# A minibinder against 3-oxoacyl-ACP reductase

A valine stood out at this site on 3-oxoacyl-ACP reductase from Eubacteriales: it sat in a short target helix, surrounded by side chains from the 86-residue starting minibinder. The enzyme belongs to bacterial fatty acid synthesis.

Target sequence: MNGKLEGKVVIVTGAAKGIGYALARGCCSEGAAVVLCDVDMESLQKAVSDLKKDDFVCEGKRLDVTVEKDIRAVFSDVFQTYGHIDGLINNAGIASKVGFLESTLSDFEKVIRVNLMSVYLCSREAASYMTEQRKGSIVNIASVAAHNGGGLMGTSLYAASKGAVISFSKGIARELAPFGVRVNSIAPASIDTPMTTVGRNPAEYAATIKKIPLGRRGKPEEVVGPAVLLLSDESSFMVGVTLDVNGGVYMY

Starting binder: SERRGVIVYRDKSGRQQVVPLSPEQFARWEADMERAYAALDPSKDPEEAVREAQAHFSPETQELLNAIWAEELPDGYFEYYSEDEL

Predicted structure:
Amino acid sequence: MNGKLEGKVVIVTGAAKGIGYALARGCCSEGAAVVLCDVDMESLQKAVSDLKKDDFVCEGKRLDVTVEKDIRAVFSDVFQTYGHIDGLINNAGIASKVGFLESTLSDFEKVIRVNLMSVYLCSREAASYMTEQRKGSIVNIASVAAHNGGGLMGTSLYAASKGAVISFSKGIARELAPFGVRVNSIAPASIDTPMTTVGRNPAEYAATIKKIPLGRRGKPEEVVGPAVLLLSDESSFMVGVTLDVNGGVYMY
Amino acid sequence: SERRGVIVYRDKSGRQQVVPLSPEQFARWEADMERAYAALDPSKDPEEAVREAQAHFSPETQELLNAIWAEELPDGYFEYYSEDEL
Repeated sequence: MNGKLEGKVVIVTGAAKGIGYALARGCCSEGAAVVLCDVDMESLQKAVSDLKKDDFVCEGKRLDVTVEKDIRAVFSDVFQTYGHIDGLINNAGIASKVGFLESTLSDFEKVIRVNLMSVYLCSREAASYMTEQRKGSIVNIASVAAHNGGGLMGTSLYAASKGAVISFSKGIARELAPFGVRVNSIAPASIDTPMTTVGRNPAEYAATIKKIPLGRRGKPEEVVGPAVLLLSDESSFMVGVTLDVNGGVYMY
Repeated sequence: SERRGVIVYRDKSGRQQVVPLSPEQFARWEADMERAYAALDPSKDPEEAVREAQAHFSPETQELLNAIWAEELPDGYFEYYSEDEL
């Protein structure tokens, strides 16, 4: 049985660890050739090595998503190697925990540069290939913070950046659709990472679980199904949507 | 070059605290988090599961976390990151 992404070439940013790695692995499992991008070369090399042990078609490329020249070079290399670019997952991003009243302009500019400008730059580069091909799918990883403004303390800058990603995605989705290029978003919440689980005070961690209707946090792999759907031809009539993947912690 | 990190939390008075980590401390921190995370048993009670997973921390990491937890604001949200990577 052919996978849902058979024959597709997919670029994943922030792909060395966490959700990004799970996304890259999931795309490989569905038959895609995946280009994993990250600035952390040690983790990236390990990620690619692990995928190749399962005979997946993949490669790693260093990419700082805030550097337009690097973005152009990576996308050009991918296009030269494969002849087409079918998917882009914009997953690279940073968290911000600085409180609003303690924040500086520099804090704000950094979060916007990494979480929003990167999405703009990578999407524009991908679209230059995809519109010529008259096919493509862009999936932007936002956050529940885009919907609700973030957590109780210290997430307003992050929330602003992710809210902007969703709004921007809708705009370019409208503009790119006539060229056969779809743009959609995923808004995860309560997805486990080492730092958000085992790095927590045990009692405080348990308290956060009580707020989630499914009674547990999500795994990075639980973001894969929605992403694969949005990259695949099975979502051909989905344009500018945001899929919430959050165990029920947020509903609008 | 050597990677450094910070831990950012709020103390019980609501004030933001920043704990810098040396490159050696940050490397140990990351390794401990990955090892403990791999040991996490999601079938158990969440508090018990995390506490048992934390038995895999080095004494240095556990001591640091205990000091932070003794003074942190109990709002349930707290994160660690590399200053140079984020």

That valine, V198, shared its helix with P194, M195 and G199, and a loop through R200 led to another target helix beginning at P202. Each step tested an edit on the incumbent, the best design up to that point. Nothing was measured experimentally; both the structures and the effects on binding were computational predictions.

## The first strand and helical surfaces

Step 1 was R10E, in the binder's first strand, where the arginine formed a salt bridge with target E102 and lay against M153. Predicted binding was about the same, and the edit was not kept. The glutamate found no lasting partner, which suggested that the arginine's contacts brought little net benefit.

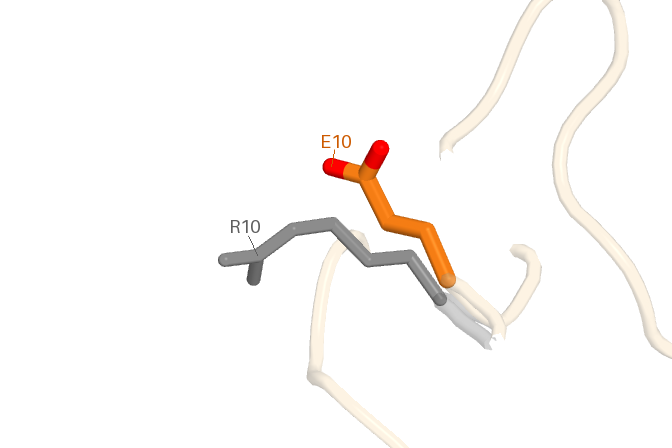
R10E, with the old binder laid onto the new pose, the old side chain gray and the new one orange; target residues, blue in close-ups, were too distant to draw. Throughout, dashed lines are the polar contacts of just the one model drawn; the text goes by what most predictions agree on, which may be fewer bonds.

Step 2, E34K, reversed the charge of a first-helix residue that only grazed target P194. The modelled interface was essentially unchanged, so the incumbent stayed. Lysine made no steady contact, and the position seemed too peripheral for its charge to matter.

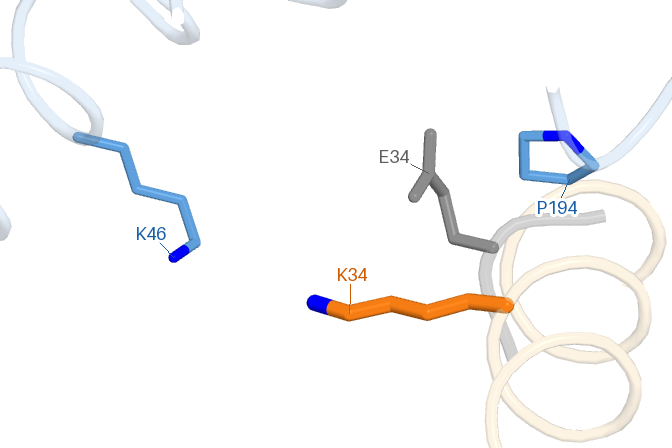
E34K, shown with target K46 and P194.

In step 3, E63A shortened a third-helix glutamate that had no regular contact with the target. The modelled interaction held level, and the edit was dropped. Alanine was just as uninvolved, as expected of a position outside the interface.

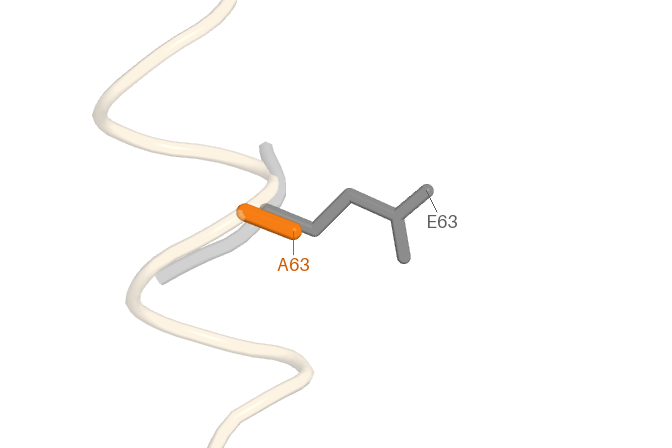
E63A, with no target residue near enough to draw.

## The strands and an adjoining loop

Step 4 made F78M in the third strand, where phenylalanine brushed target G199 and R200. The modelled interface improved, and this design became the incumbent. The new methionine rested on target M195, while binder Y37 gained a hydrogen bond to target D192 and binder L40 reached target T197. A flexible nonpolar chain probably fitted against M195 more readily than the rigid ring had.

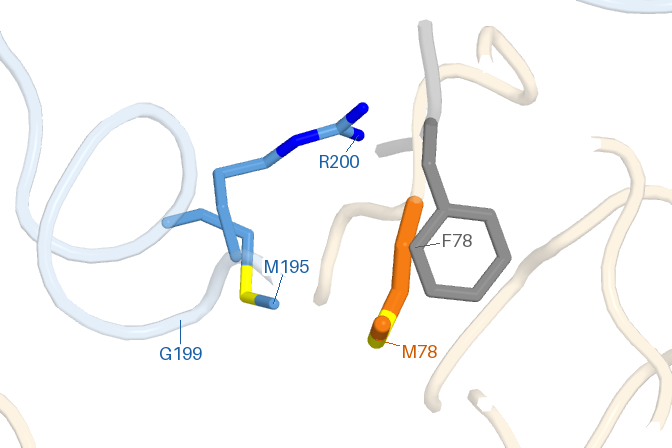
F78M, shown with target M195, G199 and R200.

Step 5, V8I, enlarged a first-strand valine with no consistent target partner. It made no appreciable difference to predicted binding and was not carried forward. Isoleucine also lacked a steady contact, so the extra carbon apparently had nothing to cover.

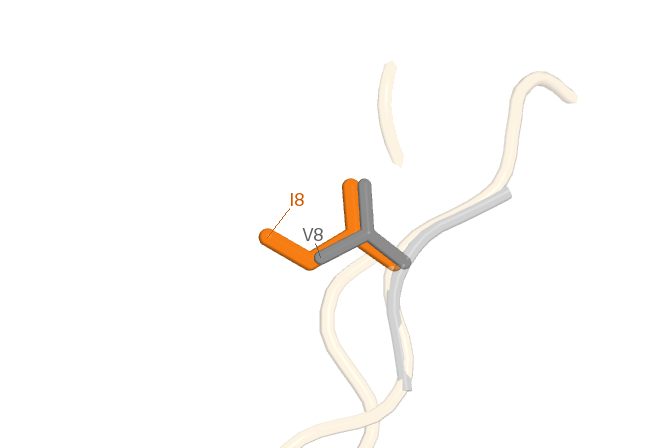
V8I, with the old binder laid onto the new pose and no target residue close enough to show.

In step 6, D75I replaced a loop aspartate that lay against target L152. The modelled interaction got weaker, and the aspartate stayed. Isoleucine only skimmed target L152 and E204. Elsewhere, binder Y37 lost its hydrogen bond to target D192, and binder L40 came away from target T197 and V198. The branched side chain may have constrained the loop and disturbed how the binder sat.

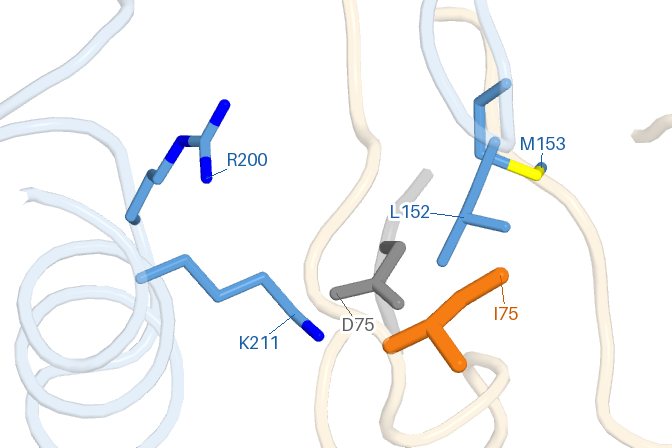
D75I, shown with target L152, M153, R200 and K211.

## The helices around target V198 and P202

Step 7 was Q54S in the second helix. The glutamine hydrogen-bonded to the backbone of target V198 and R200 and leaned on P202. Predicted binding was weaker, and the edit was set aside. Serine retained none of these contacts; although polar, it was probably too short to reach the target backbone.

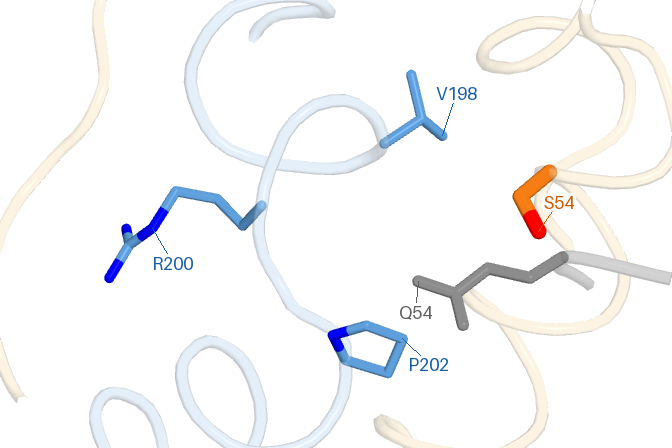
Q54S, shown with target V198, R200 and P202.

Step 8, W69Q, exchanged a third-helix tryptophan that covered target R200, N201 and P202 and hydrogen-bonded to the G199 backbone. The modelled interface deteriorated sharply, leaving the incumbent in place. Glutamine held no steady contact, the pose shifted, and binder W29 left target M195. The indole, a broad flat surface with a hydrogen-bond donor, had likely helped fix the binder's orientation.

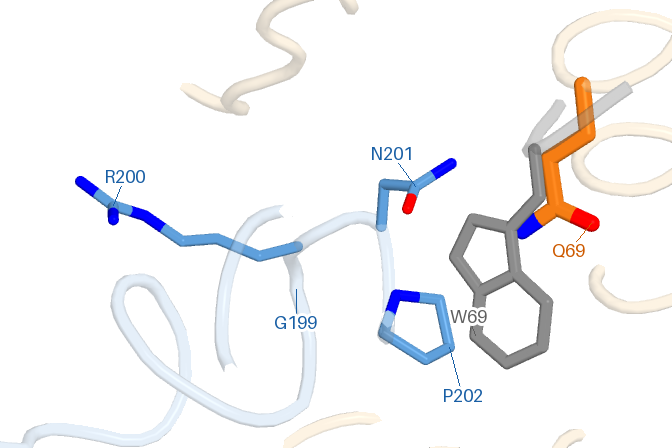
W69Q, shown with target G199, R200, N201 and P202.

In step 9, M33N changed a first-helix methionine nestled against target P194, M195 and G199. Weaker predicted binding followed, and methionine was retained. Asparagine still touched P194 and M195, reached V198 and hydrogen-bonded to the G199 backbone, so its own contacts did not explain the result. The cost of burying a polar amide may have contributed, as may the accompanying separation of binder Y37 from target D192.

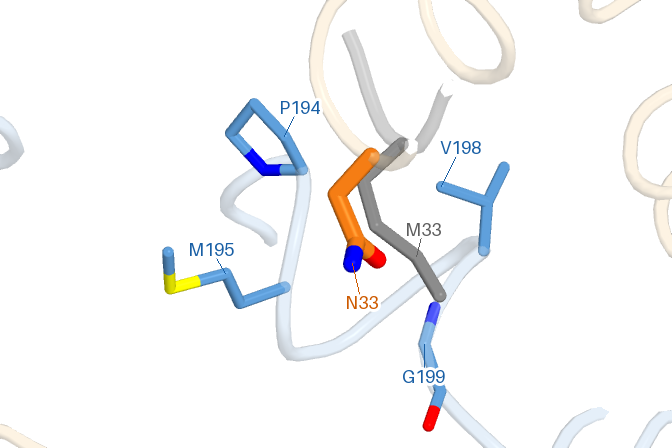
M33N, shown with target P194, M195, V198 and G199.

Step 10 made A36F, a helical turn further on, where alanine sat against target V198. The modelled interaction got much weaker, and the edit was discarded. The binder could not be placed reliably, so no new contacts could be read. A plausible explanation was that the space beside V198 admitted a methyl group but not an added ring.

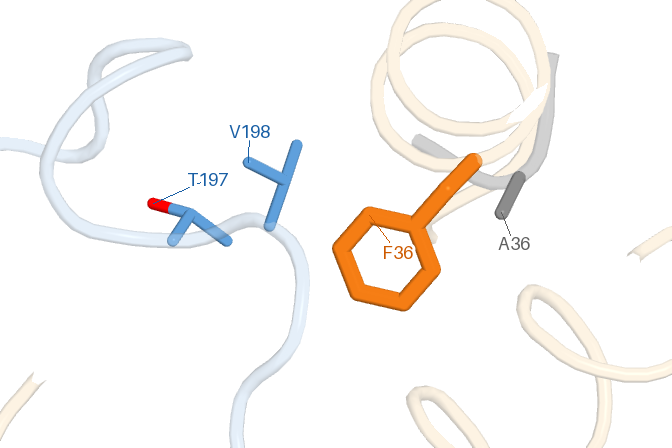
A36F, shown with target T197 and V198.

## The first strand and flanking loops

Step 11 returned to the first strand with R10Q. In the incumbent, the arginine hydrogen-bonded to the backbone of target K97 and touched M153. Predicted binding was stronger, and R10Q joined F78M. Glutamine itself only grazed M153, but binder G76 gained a backbone hydrogen bond to target R200, and binder R3 and Y77 met target E42 and A95, respectively. The local contacts did not account for the gain. Since glutamate had made no difference in the starting design, a shorter side chain that was also neutral may have let the surroundings settle better.

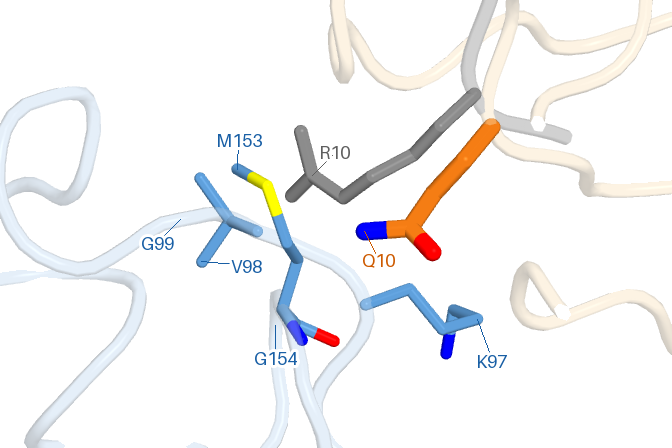
R10Q, shown with target K97, V98, G99, M153 and G154.

Step 12, E2G, removed a side chain near the binder's N terminus that had no stable target contact. The modelled interface neither improved nor deteriorated noticeably, and the incumbent stood. Glycine came only marginally into contact with target E42. Binder Y37 lost its hydrogen bond to target D192, suggesting that this bond alone was not decisive.

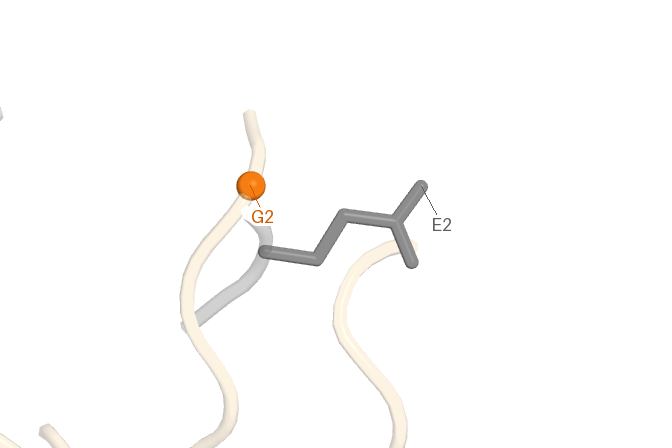
E2G, with no target residue within drawing range.

In step 13, E72A trimmed a loop glutamate that formed a salt bridge with target R200. The modelled interaction got stronger, and the edit entered the incumbent. Alanine had no steady partner, but binder E79 gained a hydrogen bond to target T193, and binder E85 replaced E30 in a salt bridge with target K17. Surface salt bridges often hardly repay the cost of displacing water, so the rearranged contacts may have been worth more than the lost pair.

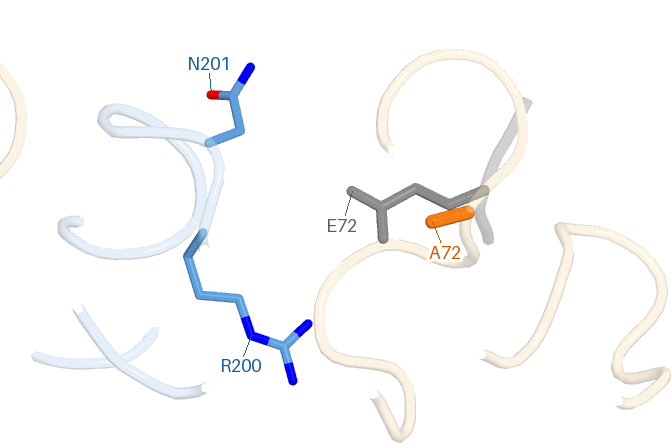
E72A, shown with target R200 and N201.

## Side chains along the target helices

Step 14 was F57D, in the loop after the second helix, where phenylalanine rested on target V198. The modelled interface deteriorated, and the ring was kept. Aspartate made no lasting contact, presumably because a short, charged side chain was a poor partner for nonpolar valine.

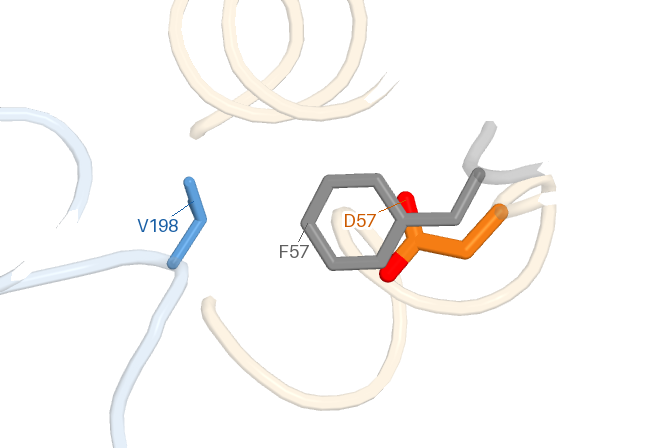
F57D, shown with target V198.

Step 15, Y37A, cut back a first-helix tyrosine that lay across target D192 and P194 and hydrogen-bonded to D192. Predicted binding came out weaker, so the incumbent remained. Alanine touched only P194, and binder E79 lost its hydrogen bond to target T193. Given step 12, the ring's packing probably mattered beyond the bond made by its hydroxyl.

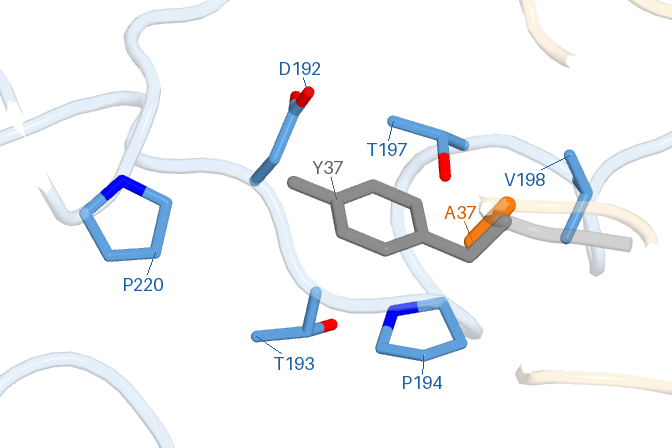
Y37A, shown with target D192, T193, P194, T197, V198 and P220.

In step 16, E47M replaced a second-helix glutamate that contacted target P202 and A203. The modelled interaction stayed much as it was, and the edit was not adopted. Methionine kept those contacts and extended to A206, while binder Q54 stopped touching target P202. The gain and loss may have cancelled.

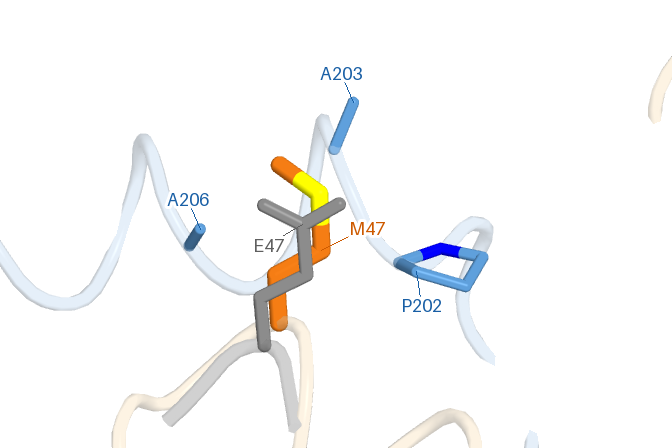
E47M, shown with target P202, A203 and A206.

## The loop beside target K211

Step 17 made D75G, at an aspartate that by then formed a salt bridge with target K211. Predicted binding showed little change, and the incumbent was retained. Glycine made only glancing contact with target L152, R200 and E204. The bridge thus appeared dispensable, and the earlier D75I result more likely reflected isoleucine's bulk or branching than the missing charge.

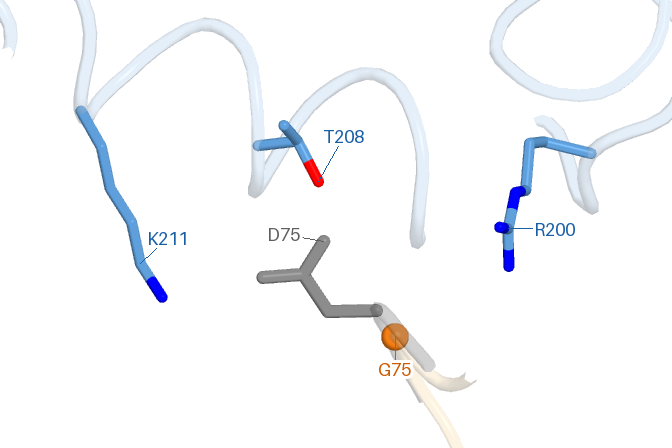
D75G, shown with target R200, T208 and K211.

## The whole interface

The best design overall carried F78M, R10Q and E72A. Its predicted binding was far stronger than that of the starting binder, and its interface was modelled with confidence.

Final binder: SERRGVIVYQDKSGRQQVVPLSPEQFARWEADMERAYAALDPSKDPEEAVREAQAHFSPETQELLNAIWAEALPDGYMEYYSEDEL

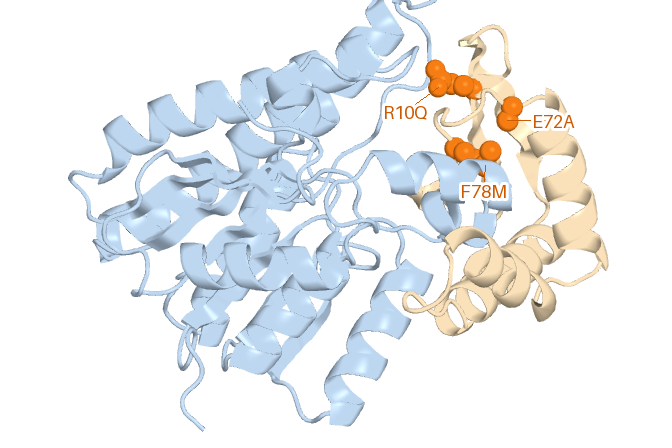
The final complex, with the target pale blue, the binder pale orange and the side chains that differ from the start as orange spheres.

The predictions favored a close, largely nonpolar fit around the target stretch from P194 to P202. On the binder, that meant methionines at 33 and 78 against target M195, a small alanine at 36 and a phenylalanine at 57 beside target V198, and a tyrosine at 37 over target D192 and P194. They also favored side chains able to reach the target backbone: glutamine at 54 and, especially, tryptophan at 69, which combined a hydrogen bond with broad packing.

At the edges, the predictions favored neutral glutamine at 10, which in the final model hydrogen-bonded to the backbone of target M153, and alanine at 72. Salt bridges from binder positions 10, 72 and 75 could be given up without a predicted penalty. The changes to avoid were a bulky ring at 36, isoleucine at 75, polar or charged replacements at 33 and 57, and smaller side chains at 37, 54 and 69.